Side-chain changes in a minibinder against a Paenibacillus YorD domain-containing protein

The target was a bacteriophage SP-beta YorD domain-containing protein from Paenibacillus, possibly just one domain of it: MKEAIKVNLDGFYIEPTLVADSVTGVFPITELPEKESASTDFSNTEKSNEPVTVGYMVAVEVPTGLYKPRWNFDLEEWVEGLTQQEIDALHQKQQEPASTTEMIGRQLVELKLQSMQQKNEIDSLKQQLANAQTSK

The starting binder had 67 residues: SPPPPREAWVFRMRYRKIRRLADRIIDEGSLEAAREYLAFRDYYLRRYPRYMGGFFAEVDARILAAQ

Backbone model:
Amino acid sequence: MKEAIKVNLDGFYIEPTLVADSVTGVFPITELPEKESASTDFSNTEKSNEPVTVGYMVAVEVPTGLYKPRWNFDLEEWVEGLTQQEIDALHQKQQEPASTTEMIGRQLVELKLQSMQQKNEIDSLKQQLANAQTSK
Amino acid sequence: SPPPPREAWVFRMRYRKIRRLADRIIDEGSLEAAREYLAFRDYYLRRYPRYMGGFFAEVDARILAAQ
């Protein structure tokens, strides 16, 4: 698995996703046109049924040293998305997370998932019990 | 450790993605979000242990506390 990046039409970083290591290149992200009007007339096929590109998934590793990565579609590479003035304005350090209190974090999250499922099952059984008690 | 200032934006976007997955786990009980969270957790802790270790410790705790 490796990180791939969703970018907008201007190439600015939106969010990460994970893809298989074999996936490389740039892939359009398409969506059906969103309705702007209150019209719900679906019989109008003249509306664009063609997917519209709303961004791209870039399966290219973001290099170090960029303050705000932007994908340059002409150069096919990540470039700096901040101006020098914006970079100069960035003087503050980010605050470090205070600590790591880990044993086996993966198992803890898995136990949490089981607990949420068990809670849902318990709540369902409580409802069934409450319904059954109305017969007395 | 905090990420270098030059990479602060990228790590903020990574943190934001993971927090949004955690919110879906907590608010919706989404098993899909949980699987995705664990996949990112495995990848980011292996790739960026210095910058993501403390972050995931906090998010893990938040998920566990939200019962």

The site centred on the target's strands and loops around Lys2, Glu3, Tyr13 to Leu18 and Glu61 to Pro69. The binder met it with two helices and an N-terminal loop, and also touched the target between Gly105 and Lys112. All structures and outcomes here were computed predictions, which real binding might not follow.

Each trial was compared with the best design so far, called the template. Residues below belong to the binder unless assigned to the target.

Trial 1. Changing proline 49 to glycine and glycine 54 to glutamate improved the modelled interface. Neither position, both in helix 2, touched the target steadily before or after. The binder shifted, and Leu64 left target Leu108. Proline and glycine both influence helix shape, so the benefit may have been indirect. This design became the template.

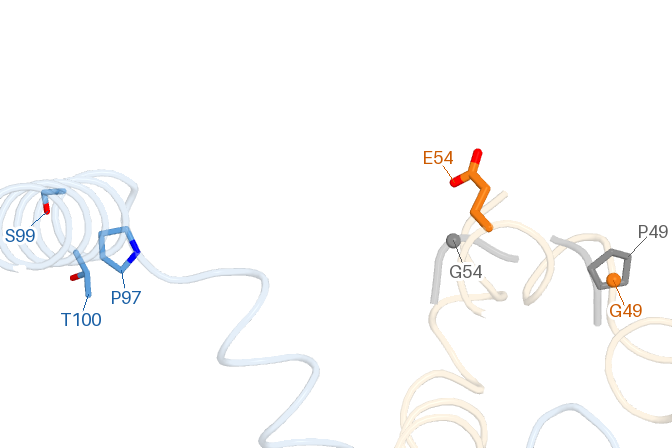
Proline 49 to glycine and glycine 54 to glutamate, with old side chains gray, new ones orange and target Pro97, Ser99 and Thr100 blue. Here and below, any dashes link polar atoms that lie close in one sampled model; the text follows the consensus of the predictions, so the two can differ.

Trial 2. With arginine 14 to alanine, lysine 17 to glutamine and phenylalanine 40 to lysine, the modelled interface deteriorated sharply, and the binder could not be placed reliably. Arg14 and Lys17 in helix 1 had formed salt bridges with target Glu3 and Glu15, while Phe40 in helix 2 had covered target Pro16, Thr17 and Leu18. Removing two charge pairs while putting a charge on a largely nonpolar patch was probably too much.

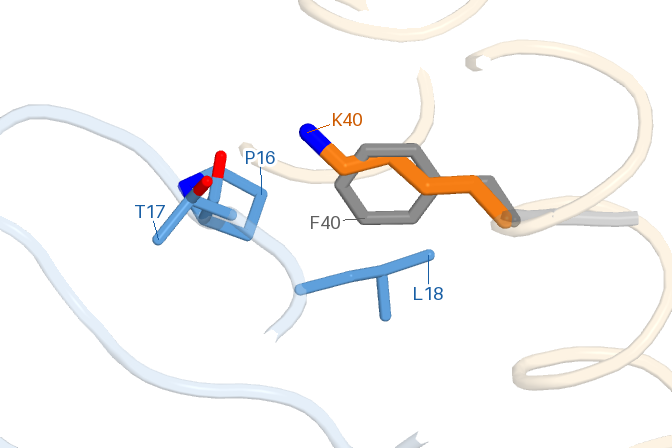
Phenylalanine 40 to lysine, overlaid on the template's pose by target Pro16, Thr17 and Leu18.

Trial 3. The modelled interface improved with glutamate 36 to methionine, tyrosine 43 to aspartate and glutamine 67 to methionine. In helix 2, Met36 reached target Leu18, a nonpolar partner Glu36 had not engaged. Asp43 gave up the tyrosine's packing against target Glu3 and Leu18, but stayed against target Lys2 and hydrogen-bonded to the target's Glu3 backbone. As the binder moved, Ala39 settled against target Met1 and Leu18. Terminal position 67 had no lasting contact either way. A closer fit of helix 2 may explain the gain, and all three changes entered the template.

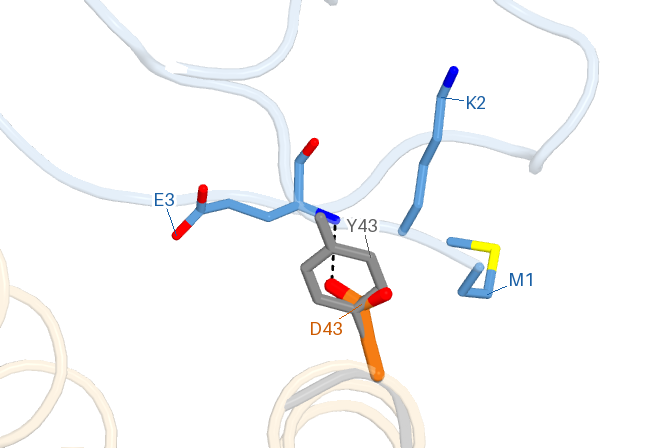
Tyrosine 43 to aspartate beside target Met1, Lys2 and Glu3, with the old binder overlaid on the new pose.

Trial 4. Proline 2 to phenylalanine, proline 5 to threonine and lysine 17 to arginine made the modelled interface deteriorate greatly, leaving its arrangement uncertain. Of the two loop prolines, only Pro5 had even grazed the target, at Gln94. Lys17 had paired with target Glu15, lain against target Pro16 and hydrogen-bonded to that proline's backbone. Arginine kept the charge but may have fitted poorly.

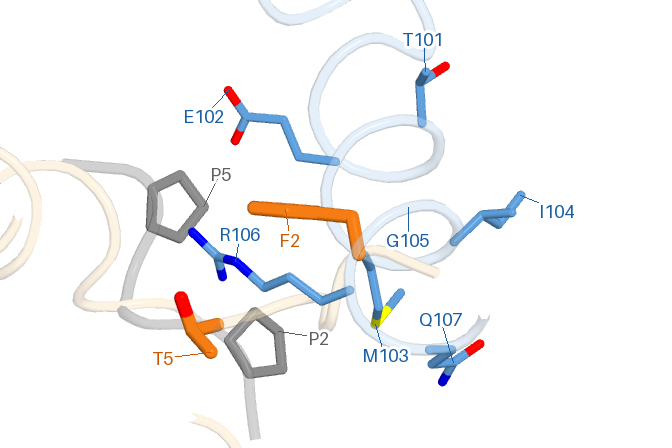
Proline 2 to phenylalanine and proline 5 to threonine, overlaid on the template's pose near target Thr101 to Gln107.

Trial 5. After proline 5 to glutamate and arginine 19 to glutamate, the modelled interface deteriorated severely, and no dependable binding geometry emerged. Pro5 had only brushed target Gln94, and Arg19 in helix 1 had no steady partner, so the contacts did not explain the loss.

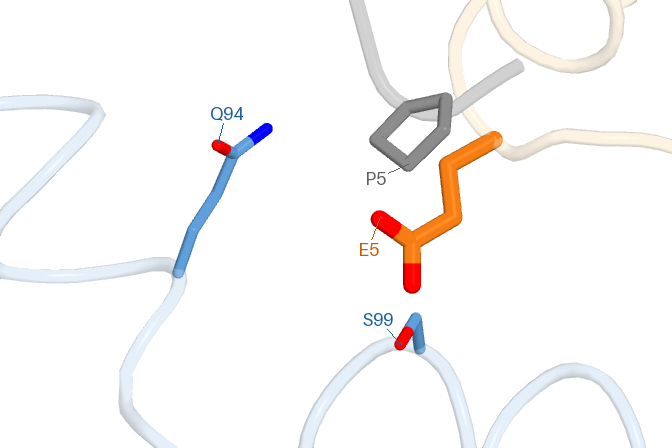
Proline 5 to glutamate, overlaid on the template's pose near target Gln94 and Ser99.

Trial 6. Combining proline 2 to methionine, lysine 17 to glutamate and aspartate 43 to asparagine caused a large deterioration of the modelled interface, with no reliable placement. Pro2 had been free of the target, whereas Asp43 had rested on target Lys2. Repulsion between Glu17 and target Glu15, the lysine's former partner, was a plausible cause.

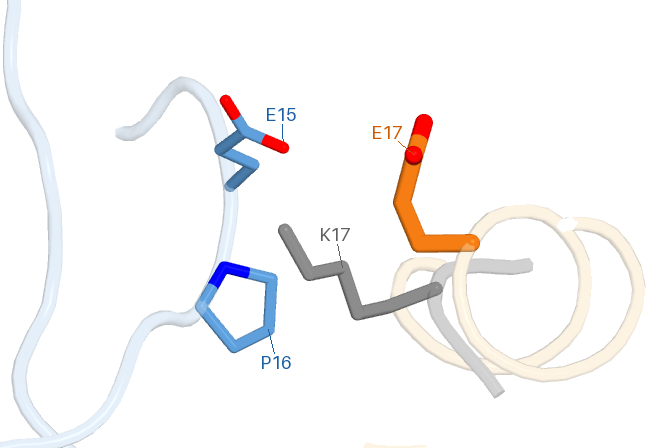
Lysine 17 to glutamate, overlaid on the template's pose by target Glu15 and Pro16.

Trial 7. The modelled interface deteriorated markedly with lysine 17 to arginine and tyrosine 48 to leucine. In a shifted pose, Arg17 still lay against target Pro16 but made neither the salt bridge nor the backbone hydrogen bond. Leu48 in helix 2 lost the tyrosine's faint contact with target Glu3 and Glu61. Positive charge alone seemed insufficient at 17, perhaps because arginine's broad tip needs different geometry.

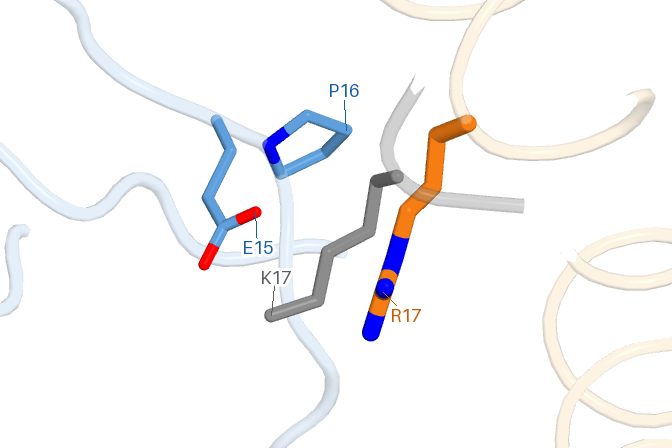
Lysine 17 to arginine beside target Glu15 and Pro16.

Trial 8. Under methionine 13 to tryptophan, tyrosine 15 to glutamine and glutamate 58 to methionine, the modelled interface deteriorated substantially. Trp13 in helix 1 met target Tyr13, as the methionine had, but the binder moved and Trp9 lost target Tyr13 and Pro69. Positions 15 and 58 remained without steady partners. The bulky new ring may have displaced its neighbour one turn away.

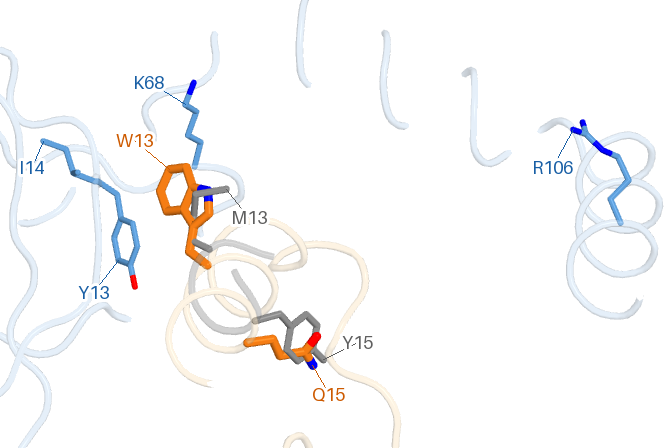
Methionine 13 to tryptophan and tyrosine 15 to glutamine, with target Tyr13, Ile14, Lys68 and Arg106.

Trial 9. Proline 5 to methionine, alanine 39 to proline and glutamate 54 to serine brought a steep deterioration of the modelled interface and an unresolved pose. Of the three original residues, only Ala39 had been well engaged, with target Met1 and Leu18. Proline lacks the backbone NH that a helix needs and may have distorted helix 2 there.

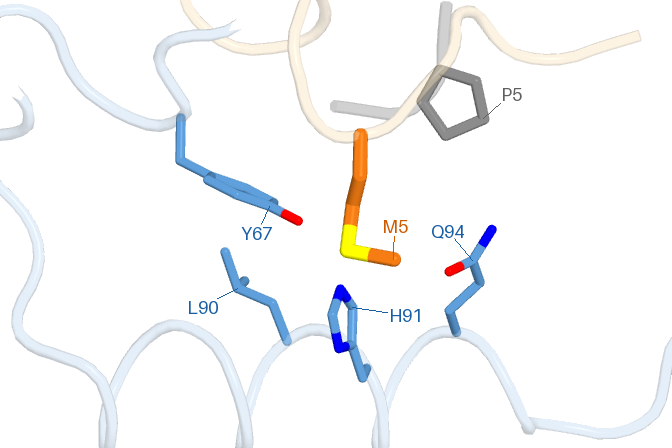
Proline 5 to methionine near target Tyr67, Leu90, His91 and Gln94.

Trial 10. When the changes were valine 10 to isoleucine, lysine 17 to alanine and arginine 47 to isoleucine, the modelled interface deteriorated heavily. Ile10 in helix 1 traded target Pro69 for target Tyr13 and Val62. Ala17 kept only the packing on target Pro16, and Ile47 in helix 2 lost the salt bridge to target Glu61. Met36 and Ala39 also left target Leu18. These losses probably outweighed the new nonpolar contacts.

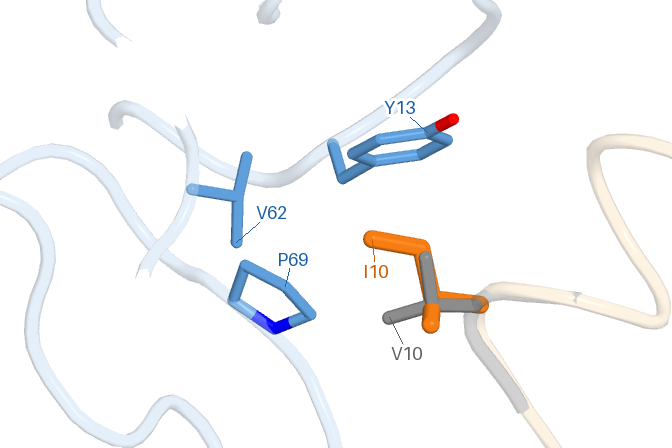
Valine 10 to isoleucine among target Tyr13, Val62 and Pro69, with the old binder overlaid on the new pose.

Trial 11. Aspartate 43 to isoleucine with glutamate 58 to arginine left the modelled interface about as good as before. Ile43 lacked the hydrogen bond to the target's Glu3 backbone but packed against target Met1 and Lys2. The binder shifted, Ala39 lost both its partners, and position 58 stayed uninvolved. New packing may have offset the losses. The template was kept.

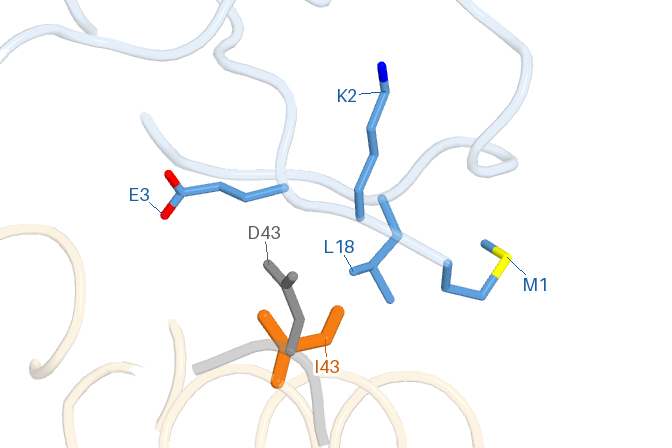
Aspartate 43 to isoleucine near target Met1, Lys2, Glu3 and Leu18.

Trial 12. With alanine 39 to lysine and tyrosine 44 to histidine, the modelled interface deteriorated greatly, and the binder's position became uncertain. A long, charged lysine probably suited target Met1 and Leu18 less than alanine had. The shorter histidine may also have missed the hydrogen bond that Tyr44 made from helix 2 to target Glu3.

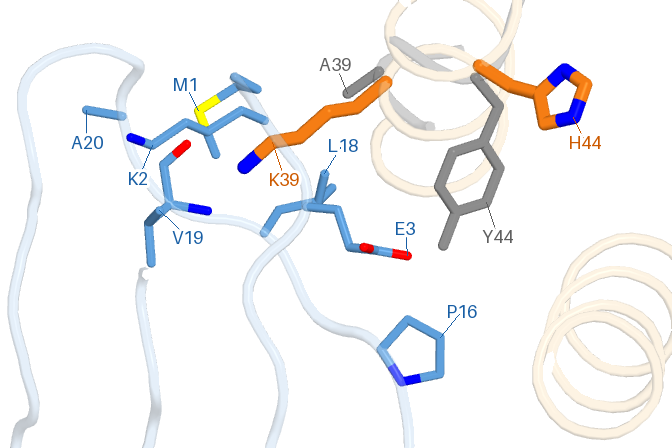
Alanine 39 to lysine and tyrosine 44 to histidine, overlaid on the template's pose near target Met1, Glu3 and Leu18.

Trial 13. The modelled interface deteriorated sharply after arginine 47 to leucine and alanine 61 to leucine. Neither leucine held a target contact, and the salt bridge to target Glu61 disappeared. Leu38 gained target Glu110, while Asp43 left target Lys2. As in trial 10, the result suggested that a nonpolar residue could not replace Arg47.

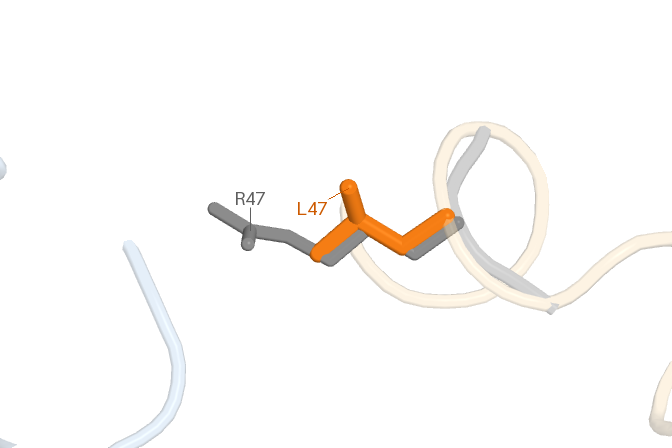
Arginine 47 to leucine, with the old binder overlaid on the new pose and no target residue close enough to draw.

Trial 14. Alanine 8 to tryptophan and tryptophan 9 to tyrosine, both in helix 1, led to a major deterioration of the modelled interface, with no trustworthy pose. Ala8 had no steady partner, but Trp9 had spanned target Tyr13, Lys68 and Pro69. Either the smaller ring or the added bulk beside it could have unsettled this cluster.

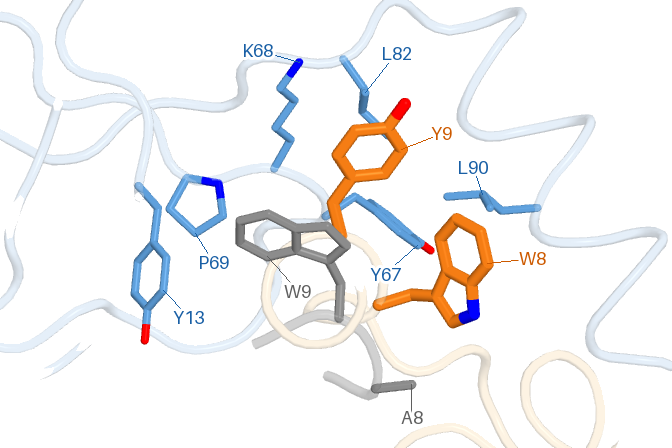
Alanine 8 to tryptophan and tryptophan 9 to tyrosine, overlaid on the template's pose by target Tyr13, Lys68 and Pro69.

Trial 15. Changing tryptophan 9 to tyrosine, tyrosine 15 to arginine and phenylalanine 40 to leucine made the modelled interface deteriorate badly. Tyr9 kept all the tryptophan's partners and added a hydrogen bond to the target's Tyr13 backbone, while position 15 stayed uninvolved. Leu40 retained target Leu18 but lost target Pro16 and Thr17. Ala39 left target Met1, and Asp43 left target Lys2. The contacts pointed more to loosening along helix 2 than to Tyr9.

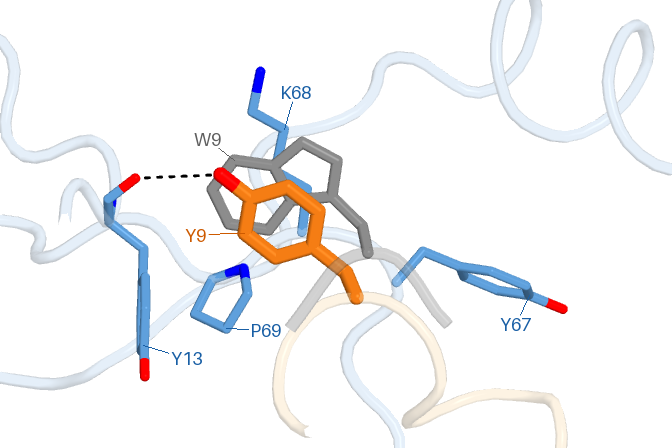
Tryptophan 9 to tyrosine with target Tyr13, Tyr67, Lys68 and Pro69.

Trial 16. With proline 5 to glutamate, arginine 19 to glutamate and alanine 34 to tryptophan, the modelled interface improved. The pose shifted, and Glu5 packed against and hydrogen-bonded to target Gln94, which proline had only skimmed. Positions 19 and 34 had no steady partners before or after. The same two glutamates had fared far worse in trial 5, so Trp34 in helix 2 made the difference in this combination, though its contacts did not show how. All three changes joined the template.

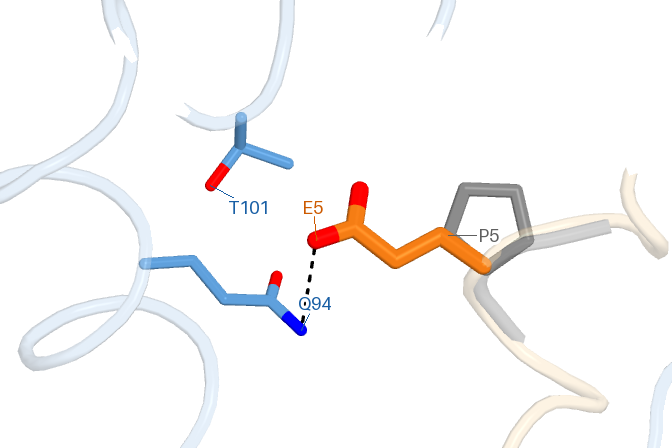
Proline 5 to glutamate near target Gln94 and Thr101, with the old binder overlaid on the new pose.

Trial 17. Following arginine 6 to isoleucine and alanine 39 to aspartate, the modelled interface deteriorated severely and could not be located with confidence. Arg6 in the N-terminal loop had lain along target Gly65 and Tyr67, where a branched isoleucine may have fitted less well. Aspartate put a charge where alanine had met nonpolar target Met1 and Leu18, another likely penalty.

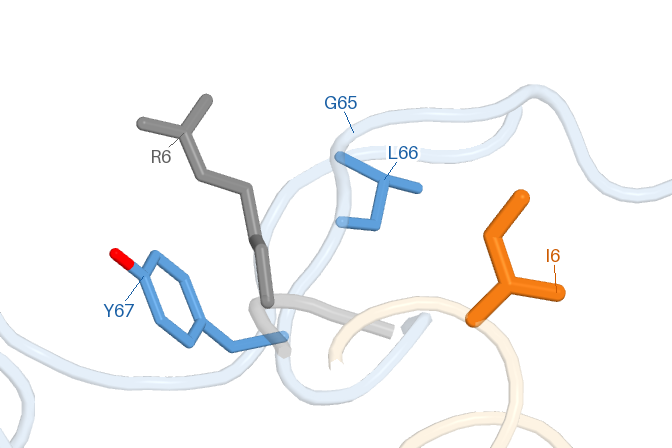
Arginine 6 to isoleucine, overlaid on the template's pose by target Gly65, Leu66 and Tyr67.

Trial 18. The modelled interface deteriorated with arginine 6 to valine, aspartate 43 to tryptophan and tyrosine 48 to asparagine. Val6 kept both of the arginine's partners. Trp43 packed against target Lys2 and Glu3 without the backbone hydrogen bond, and Asn48 lost the tyrosine's slight contacts. Since Ile43 had been tolerated without that bond, tryptophan's bulk or the other changes may have mattered more.

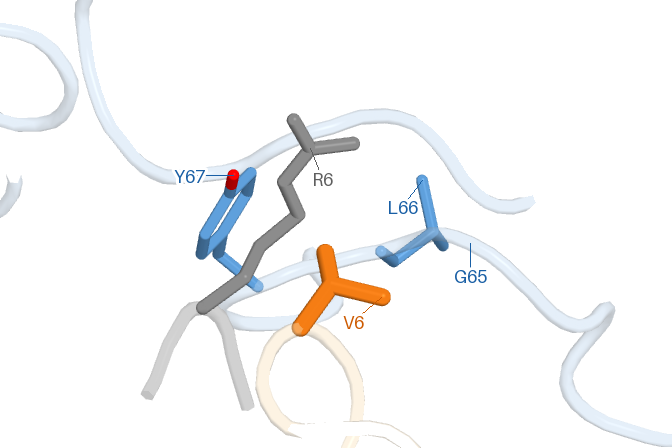
Arginine 6 to valine beside target Gly65, Leu66 and Tyr67.

Trial 19. Valine 10 to phenylalanine and glycine 49 to glutamine produced a large deterioration of the modelled interface. Phe10 kept target Pro69 and added target Ile5, Tyr13 and Val62, while position 49 still had no steady partner. However, the binder shifted, and Glu7 lost its hydrogen bond to the target's Gly65 backbone. The larger ring may have gained contacts at the expense of the overall fit.

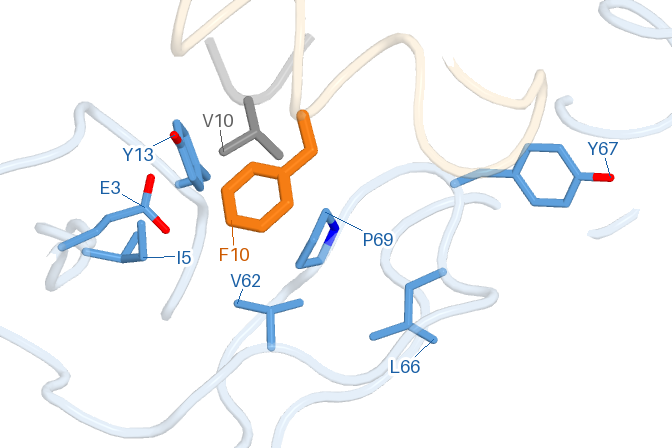
Valine 10 to phenylalanine among target Ile5, Tyr13, Val62 and Pro69.

The best design came from trial 16 and carried the changes of trials 1, 3 and 16. Its modelled interface was confidently predicted and greatly improved over the start.

Its sequence was: SPPPEREAWVFRMRYRKIERLADRIIDEGSLEAWRMYLAFRDDYLRRYGRYMGEFFAEVDARILAAM

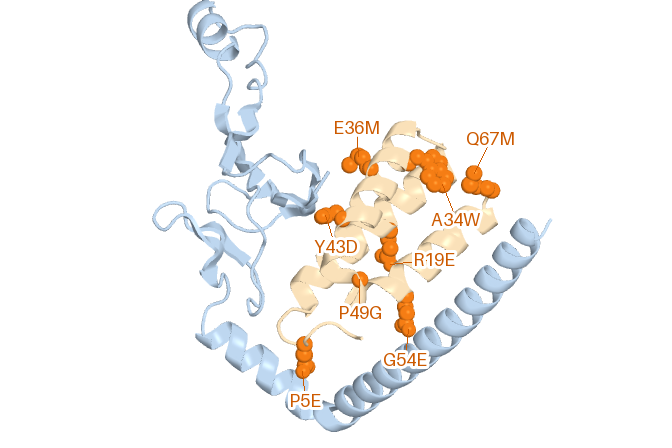
The final complex, with the target pale blue, the binder pale orange and side chains differing from the start as orange spheres.

The predictions favored a binder that matched this target's acidic residues: Arg14 and Tyr44 at target Glu3, Lys17 at target Glu15, and Arg47 at target Glu61. Between these, they favored Met36, a small Ala39 and an aromatic Phe40 around target Leu18. Trp9, a compact Val10 and a flexible Met13 covered the patch formed by target Tyr13 and Pro69. Arg6 and Glu7 followed the target loop from Thr64 to Tyr67, and Glu5 reached target Gln94 when accompanied by Glu19 and Trp34. Position 43 accepted aspartate or isoleucine beside target Lys2.

The predictions disfavored designs that replaced Lys17, even with arginine, made position 47 nonpolar, put charge or proline at 39, replaced Phe40, or enlarged positions 10 or 13. Because every trial combined changes, these preferences remained inferences about individual residues.